# Side-chain recognition between a minibinder and NusG

The target is transcription termination/antitermination protein NusG from Streptococcus pyogenes serotype M1.

Target sequence: MLDSFDKGWFVLQTYSGYENKVKENLLQRAQTYNMLDNILRVEIPTQTVNVEKNGQTKEIEENRFPGYVLVEMVMTDEAWFVVRNTPNVTGFVGSHGNRSKPTPLLEEEIRAILLSMGQTIDVFDTNIKEGDVVQIIDGAFMGQEGRVVEIENNKVKLMLNMFGSETVAEVELYQIAEL

Starting minibinder: PSVIGRLYLLNGNAMMNVVLMRDAVEEAGEKGEISEDTRRRLLSILDEMKKAAKAFDEALGRQ

Computed backbone of the complex, before any changes:
Amino acid sequence: MLDSFDKGWFVLQTYSGYENKVKENLLQRAQTYNMLDNILRVEIPTQTVNVEKNGQTKEIEENRFPGYVLVEMVMTDEAWFVVRNTPNVTGFVGSHGNRSKPTPLLEEEIRAILLSMGQTIDVFDTNIKEGDVVQIIDGAFMGQEGRVVEIENNKVKLMLNMFGSETVAEVELYQIAEL
Amino acid sequence: PSVIGRLYLLNGNAMMNVVLMRDAVEEAGEKGEISEDTRRRLLSILDEMKKAAKAFDEALGRQ
Repeated sequence: MLDSFDKGWFVLQTYSGYENKVKENLLQRAQTYNMLDNILRVEIPTQTVNVEKNGQTKEIEENRFPGYVLVEMVMTDEAWFVVRNTPNVTGFVGSHGNRSKPTPLLEEEIRAILLSMGQTIDVFDTNIKEGDVVQIIDGAFMGQEGRVVEIENNKVKLMLNMFGSETVAEVELYQIAEL
Repeated sequence: PSVIGRLYLLNGNAMMNVVLMRDAVEEAGEKGEISEDTRRRLLSILDEMKKAAKAFDEALGRQ
């Protein structure tokens, strides 16, 4: 009973843009300080977004809550100290001043947040489809035009005409643009 | 991607915002930027928002 009563999820505040570095550093520090039994999971709430730029689409991961990181941990003075002193961590959400350790998220709070992390936002569909003629704007075949033969996720197979010979090339969506 | 998946995403965002807003309300109270009466009212509203987000998830899981 007593061995599991302090386990919970907590929200860390970080400098915006440092969430991945904090995740990496925190997990490394947990190993270095023999805290792997205390610092269990580190999660960054993200979503996958297709971004269209200059006629090409790129798949990026976007932080839903910049400057915040979720950590599952068994809260002790030692674990608190290790987490709090991780570079670019500015504190725990729910810890005001230096008076007390933060309270973990309530079950209904973390449940809703974790349920949301298994979801993906609709990928922004491009207007490019099989049969379209597109131009390659990046990579080894830059400047050439080709007809789309197949699209699978981020991969596009193009039929190129190179000096009278048809050649199939595989590129990524961000490497092509509509004509 | 399904509309149901989008609803889970949006409701998870709502719950995370409740957590962050609660922290901000407590900070504002400590700094004297809001009265104790205002702090209590805002915390009560946030508690109702939490309950609503919980109920929203429960309804989604039963369909």

All structures and binding outcomes described here are computed predictions rather than measurements.

## 1. p.Gly5Gln and p.Tyr8His

In the binder's first helix, Gly5 has no steady partner and Tyr8 rests on target Leu115. Between the starting design and this variant, neither is predicted to be the better binder.

Gln5 grazes target Lys155, and His8 only brushes target Leu115 and Ser116. Such light contacts probably add little, and neither mutation is kept.

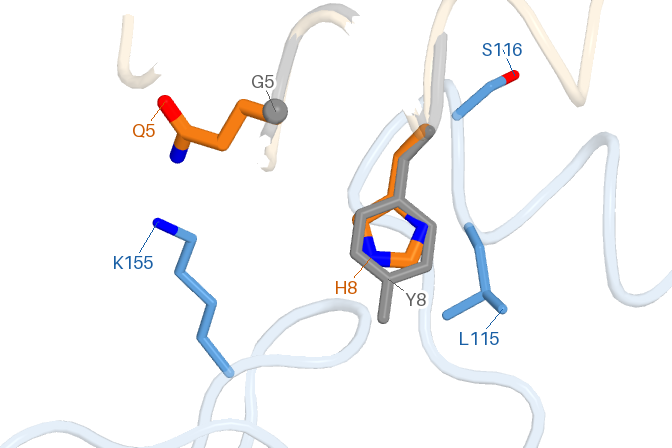
p.Gly5Gln and p.Tyr8His with target Leu115, Ser116 and Lys155, showing old side chains in gray, new ones in orange and target residues in blue. Here and below, any dashes link polar atoms that lie close in one sampled model; some don't hold up in repeat predictions, and the text doesn't count them.

## 2. p.Asn13Asp and p.Asp57Glu

Binder Asn13, in the first helix, hydrogen-bonds to target Arg64 and touches Phe65; Asp57, in the second, meets target Ala112. With both mutated, predicted binding stays put.

Asp13 keeps the Phe65 contact and forms a salt bridge with Arg64. Glu57 pairs with target Arg111 and reaches Leu115. Gains and costs may cancel, and the pair is dropped.

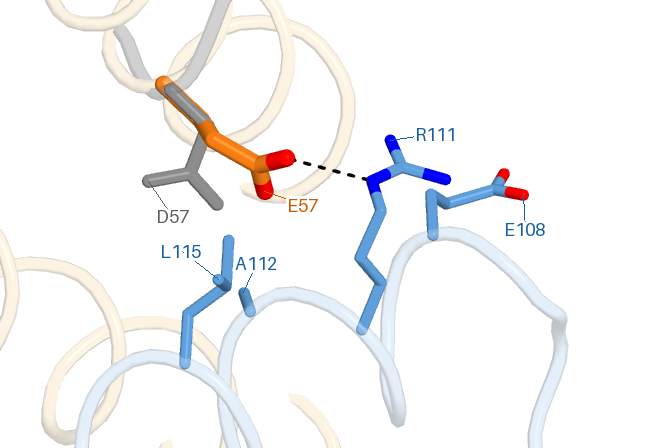
p.Asp57Glu with target Glu108, Arg111, Ala112 and Leu115.

## 3. p.Asn13Asp

Binder Asn13, beside target Arg64 and Phe65, now changes alone. The computed verdict is strongly detrimental.

No reliable binding arrangement emerges. A carboxylate may be costly to shield from water beside Phe65, even with an arginine nearby, a cost that Glu57 perhaps offsets in variant 2.

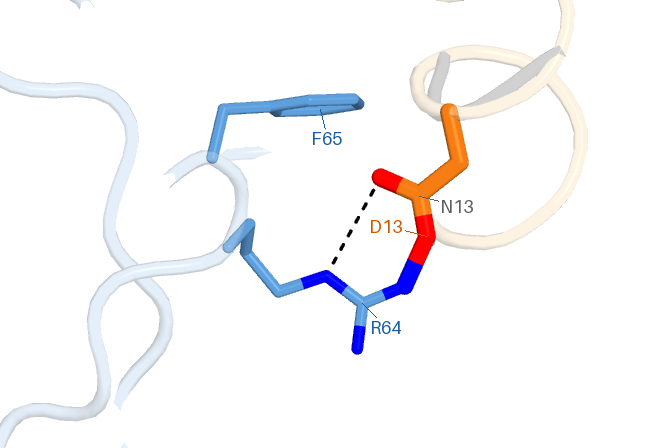
p.Asn13Asp with target Arg64 and Phe65.

## 4. p.Lys50His

Lys50, in the binder's second helix, lies against target Leu106, Glu108 and Glu109, forming a salt bridge with Glu108. Of the two designs, the starting one is by far the better predicted binder.

The variant cannot be placed with confidence. Histidine, shorter and mostly uncharged, probably cannot sustain the salt bridge.

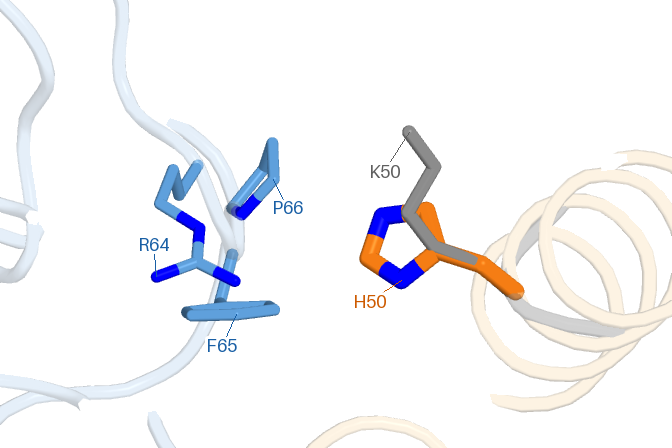
p.Lys50His with target Arg64, Phe65 and Pro66.

## 5. p.Lys50Trp

The same binder lysine, partner of target Glu108, becomes tryptophan. Predicted binding goes down sharply.

The complex is again uncertain. A large aromatic surface seems no substitute for a flexible, positive side chain beside the target's glutamates.

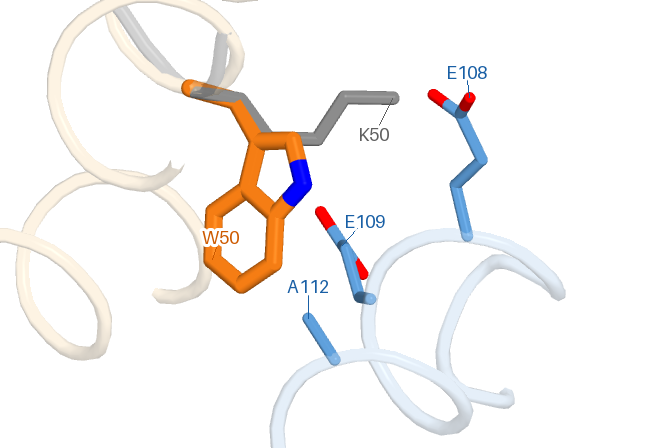
p.Lys50Trp with target Glu108, Glu109 and Ala112.

## 6. p.Pro1Tyr

Pro1, at the binder's amino terminus, has no lasting target contact. The mutation is computed to be inconsequential.

Tyr1 lies on target Met142 and Gly143, while binder Val3 gains a backbone hydrogen bond with target Ile137. Contacts from a potentially mobile tail may be worth little, and Pro1 stays.

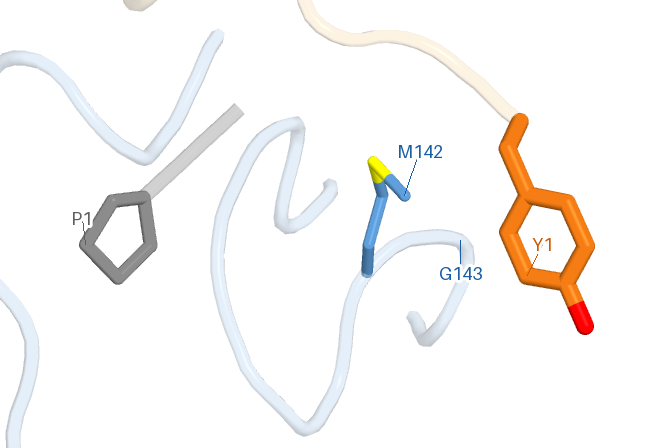
p.Pro1Tyr with target Met142 and Gly143.

## 7. p.Asn17Phe

Asn17, in the binder's first helix, just skims target Phe65. Neither the variant nor the starting design comes out ahead in predicted binding.

Phe17 finds no steady partner. The binder shifts, gaining contacts near its amino terminus but losing hydrogen bonds to target Arg64 and His96, possibly an even trade. Asn17 stays.

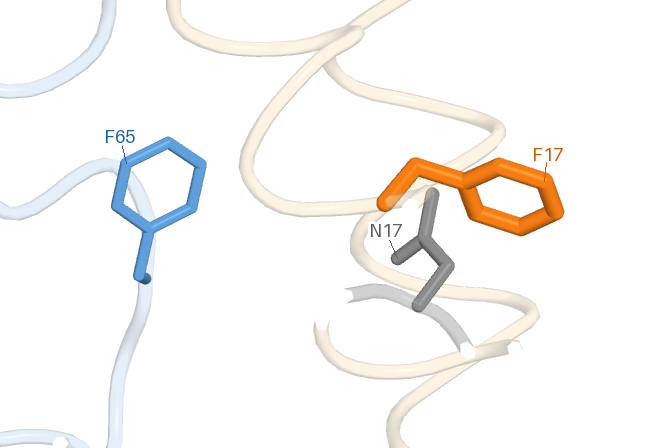
p.Asn17Phe with target Phe65.

## 8. p.Met16Ile

Met16, midway along the binder's first helix, nestles among target Val11, Phe65, Tyr68 and Ile113. With isoleucine here, expected binding falls steeply.

No dependable complex results. Isoleucine is also hydrophobic, but it is shorter and branches near the backbone, so it probably fits this pocket poorly.

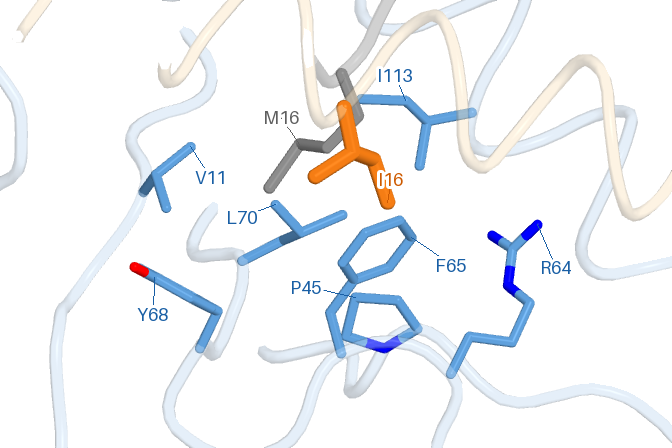
p.Met16Ile with target residues including Val11, Phe65, Tyr68 and Ile113.

## 9. p.Met16Phe

Phenylalanine now replaces binder Met16 in the same hydrophobic pocket. The predicted effect is detrimental.

Phe16 retains methionine's partners, but binder Asp23 loses its hydrogen bond to target His96, and binder Lys54 leaves target Glu108. Both mutations at this position suggest that the pocket prefers a flexible, unbranched chain.

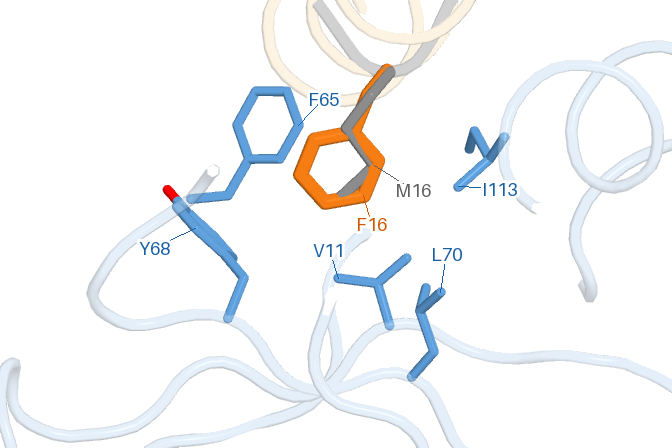
p.Met16Phe with target Val11, Phe65, Tyr68, Leu70 and Ile113.

## 10. p.Asp57Glu and p.Gly61Ala

In the binder's second helix, Asp57 touches target Ala112, while Gly61 has no stable partner. Of the starting design and this variant, the better predicted binder is the variant, which becomes the best design so far.

The longer Glu57 forms a salt bridge with target Arg111 and lies against Leu115. Ala61 makes no steady contact but may stabilize the helix. Neither mutation is tested alone, so the credit cannot be assigned.

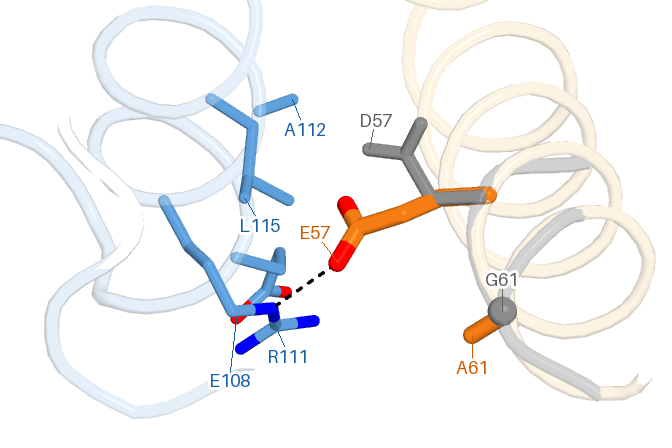
p.Asp57Glu and p.Gly61Ala with target Glu108, Arg111, Ala112 and Leu115.

## 11. p.Asn13Asp

With Glu57 and Ala61 in place, binder Asn13 still hydrogen-bonds to target Arg64 and touches Phe65. On its change to aspartate, modelled binding drops greatly.

The binder has no trustworthy placement, again suggesting a penalty for charge here. Yet only Ala61 separates this sequence from the tolerated variant 2, a contrast the contacts do not explain.

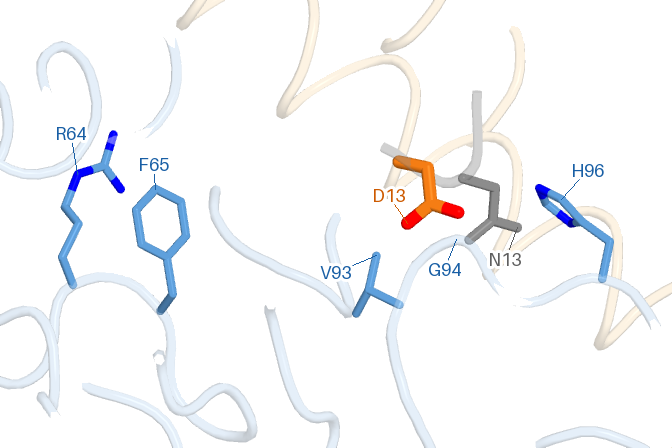
p.Asn13Asp with target Arg64, Phe65, Val93, Gly94 and His96.

## 12. p.Asn13Phe

Binder Asn13 now trades the amide that bonds to target Arg64 for an aromatic ring. The computed verdict is unfavorable.

Phe13 lies against target Arg64, Phe65 and Ser116 without the hydrogen bond, and binder Met16 loses touch with target Val11. A small, neutral, polar residue seems to suit this position best.

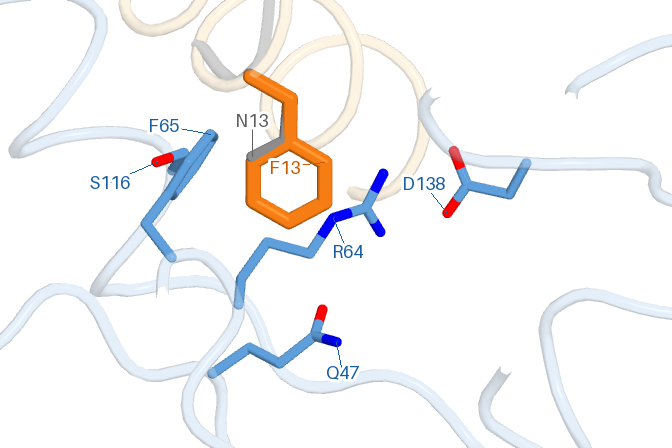
p.Asn13Phe with target residues including Arg64, Phe65 and Ser116.

## 13. p.Ser2Tyr

Ser2, in the binder's amino-terminal loop, lacks a regular target partner. Between the best design so far and this variant, the prediction favors neither.

Tyr2 hydrogen-bonds to target Asp122 and touches Phe124. As at position 1, extra tail contacts appear to add little, and Ser2 stays.

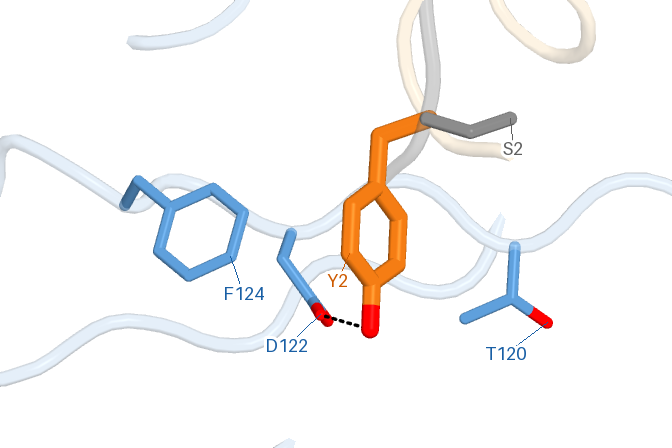
p.Ser2Tyr with target Thr120, Asp122 and Phe124.

## 14. p.Lys50Arg

Binder Lys50, which touches target Leu106 and Glu109 and pairs with Glu108, becomes arginine. Predicted binding goes up, and the mutation is carried forward.

Arg50 keeps those partners and the salt bridge. Binder Met15 and Glu27 gain contacts with target Glu108 and His96, respectively. Unlike histidine or tryptophan, arginine preserves both reach and charge, and its broad guanidinium group may engage the acidic patch better than lysine's amine.

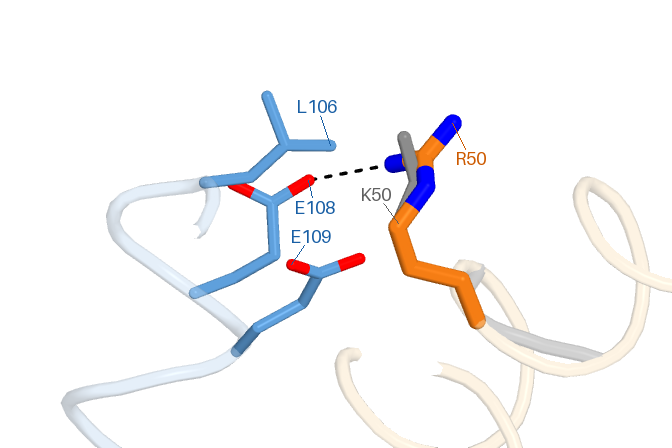
p.Lys50Arg with target Leu106, Glu108 and Glu109.

## 15. p.Leu9Gln

In the best design so far, Leu9 of the first helix contacts target Gln47, Arg64, Ser116 and Ile121. The computed verdict on glutamine is beneficial, and it is kept.

Gln9 lies against target Gln47 and makes backbone-mediated hydrogen bonds with it and with Thr48. Binder Asn13 also gains a hydrogen bond to Gln47. Directional polar bonds probably suit this target strand better than leucine's nonpolar surface does.

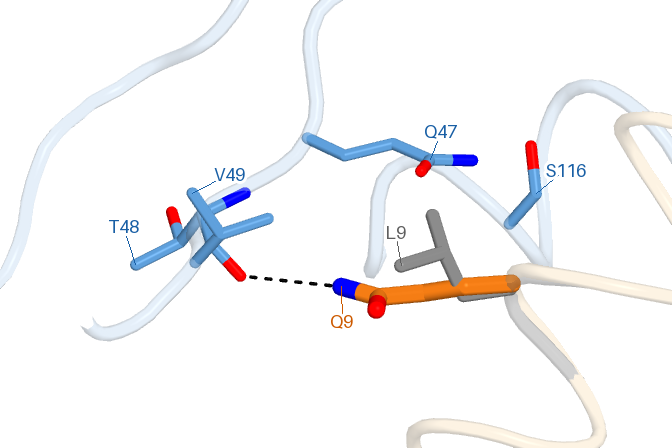
p.Leu9Gln with target Gln47, Thr48, Val49 and Ser116.

## 16. p.Asn17Trp and p.Glu30His

In the binder's first helix, Asn17 grazes target Phe65, while Glu30 touches target His96 and hydrogen-bonds to the backbone of Gly97. Against this variant, the best design so far is much the better predicted binder.

Trp17 has no steady partner, and His30 keeps His96 but loses the hydrogen bond. The binder shifts, and its Arg50 loses packing against target Leu106 and Glu108. These losses may explain the decline, though either mutation could be responsible.

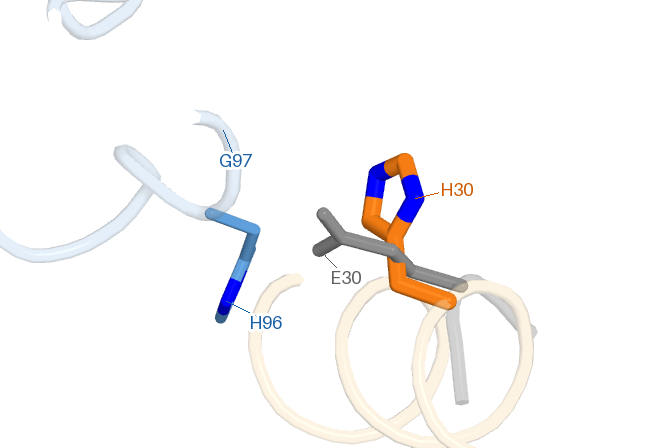
p.Glu30His with target His96 and Gly97.

## What NusG asks of a binder

The best design overall is variant 15, carrying p.Leu9Gln, p.Lys50Arg, p.Asp57Glu and p.Gly61Ala. It is predicted to bind far better than the starting design, through a confidently modelled interface.

Final sequence: PSVIGRLYQLNGNAMMNVVLMRDAVEEAGEKGEISEDTRRRLLSILDEMRKAAKAFEEALARQ

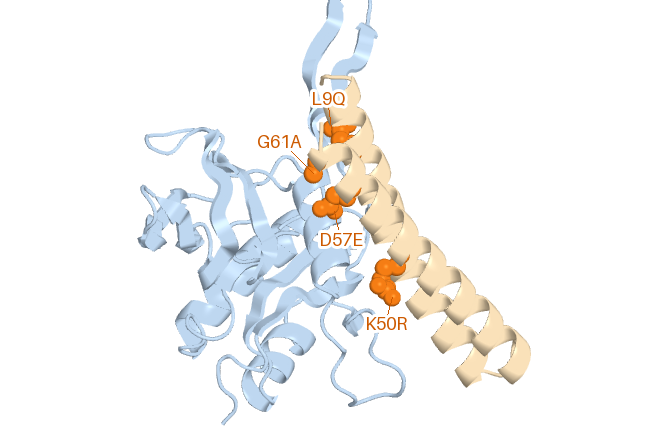
The whole final complex, with the target in pale blue, the binder in pale orange and the mutated side chains as orange spheres.

The predictions favor a hydrophobic center on the binder's first helix, with flexible Met16 among target Val11, Phe65, Tyr68 and Ile113. Nearby, they favor neutral amides at binder positions 9 and 13, hydrogen-bonded to the target strand around Gln47. Binder Met15, Val19 and Leu20 extend the packing, Arg22 pairs with target Glu109, and Asp23 bonds to target Gly94 and His96, although no variant tests these positions.

On the second helix, the predictions favor long side chains of complementary charge: arginine at 50 against target Glu108, and glutamate at 57, introduced together with Ala61, against target Arg111.

They give no reward for tyrosines at the binder's amino terminus. They argue against isoleucine or phenylalanine at 16, aspartate or phenylalanine at 13, histidine or tryptophan at 50, and the combination of Trp17 with His30.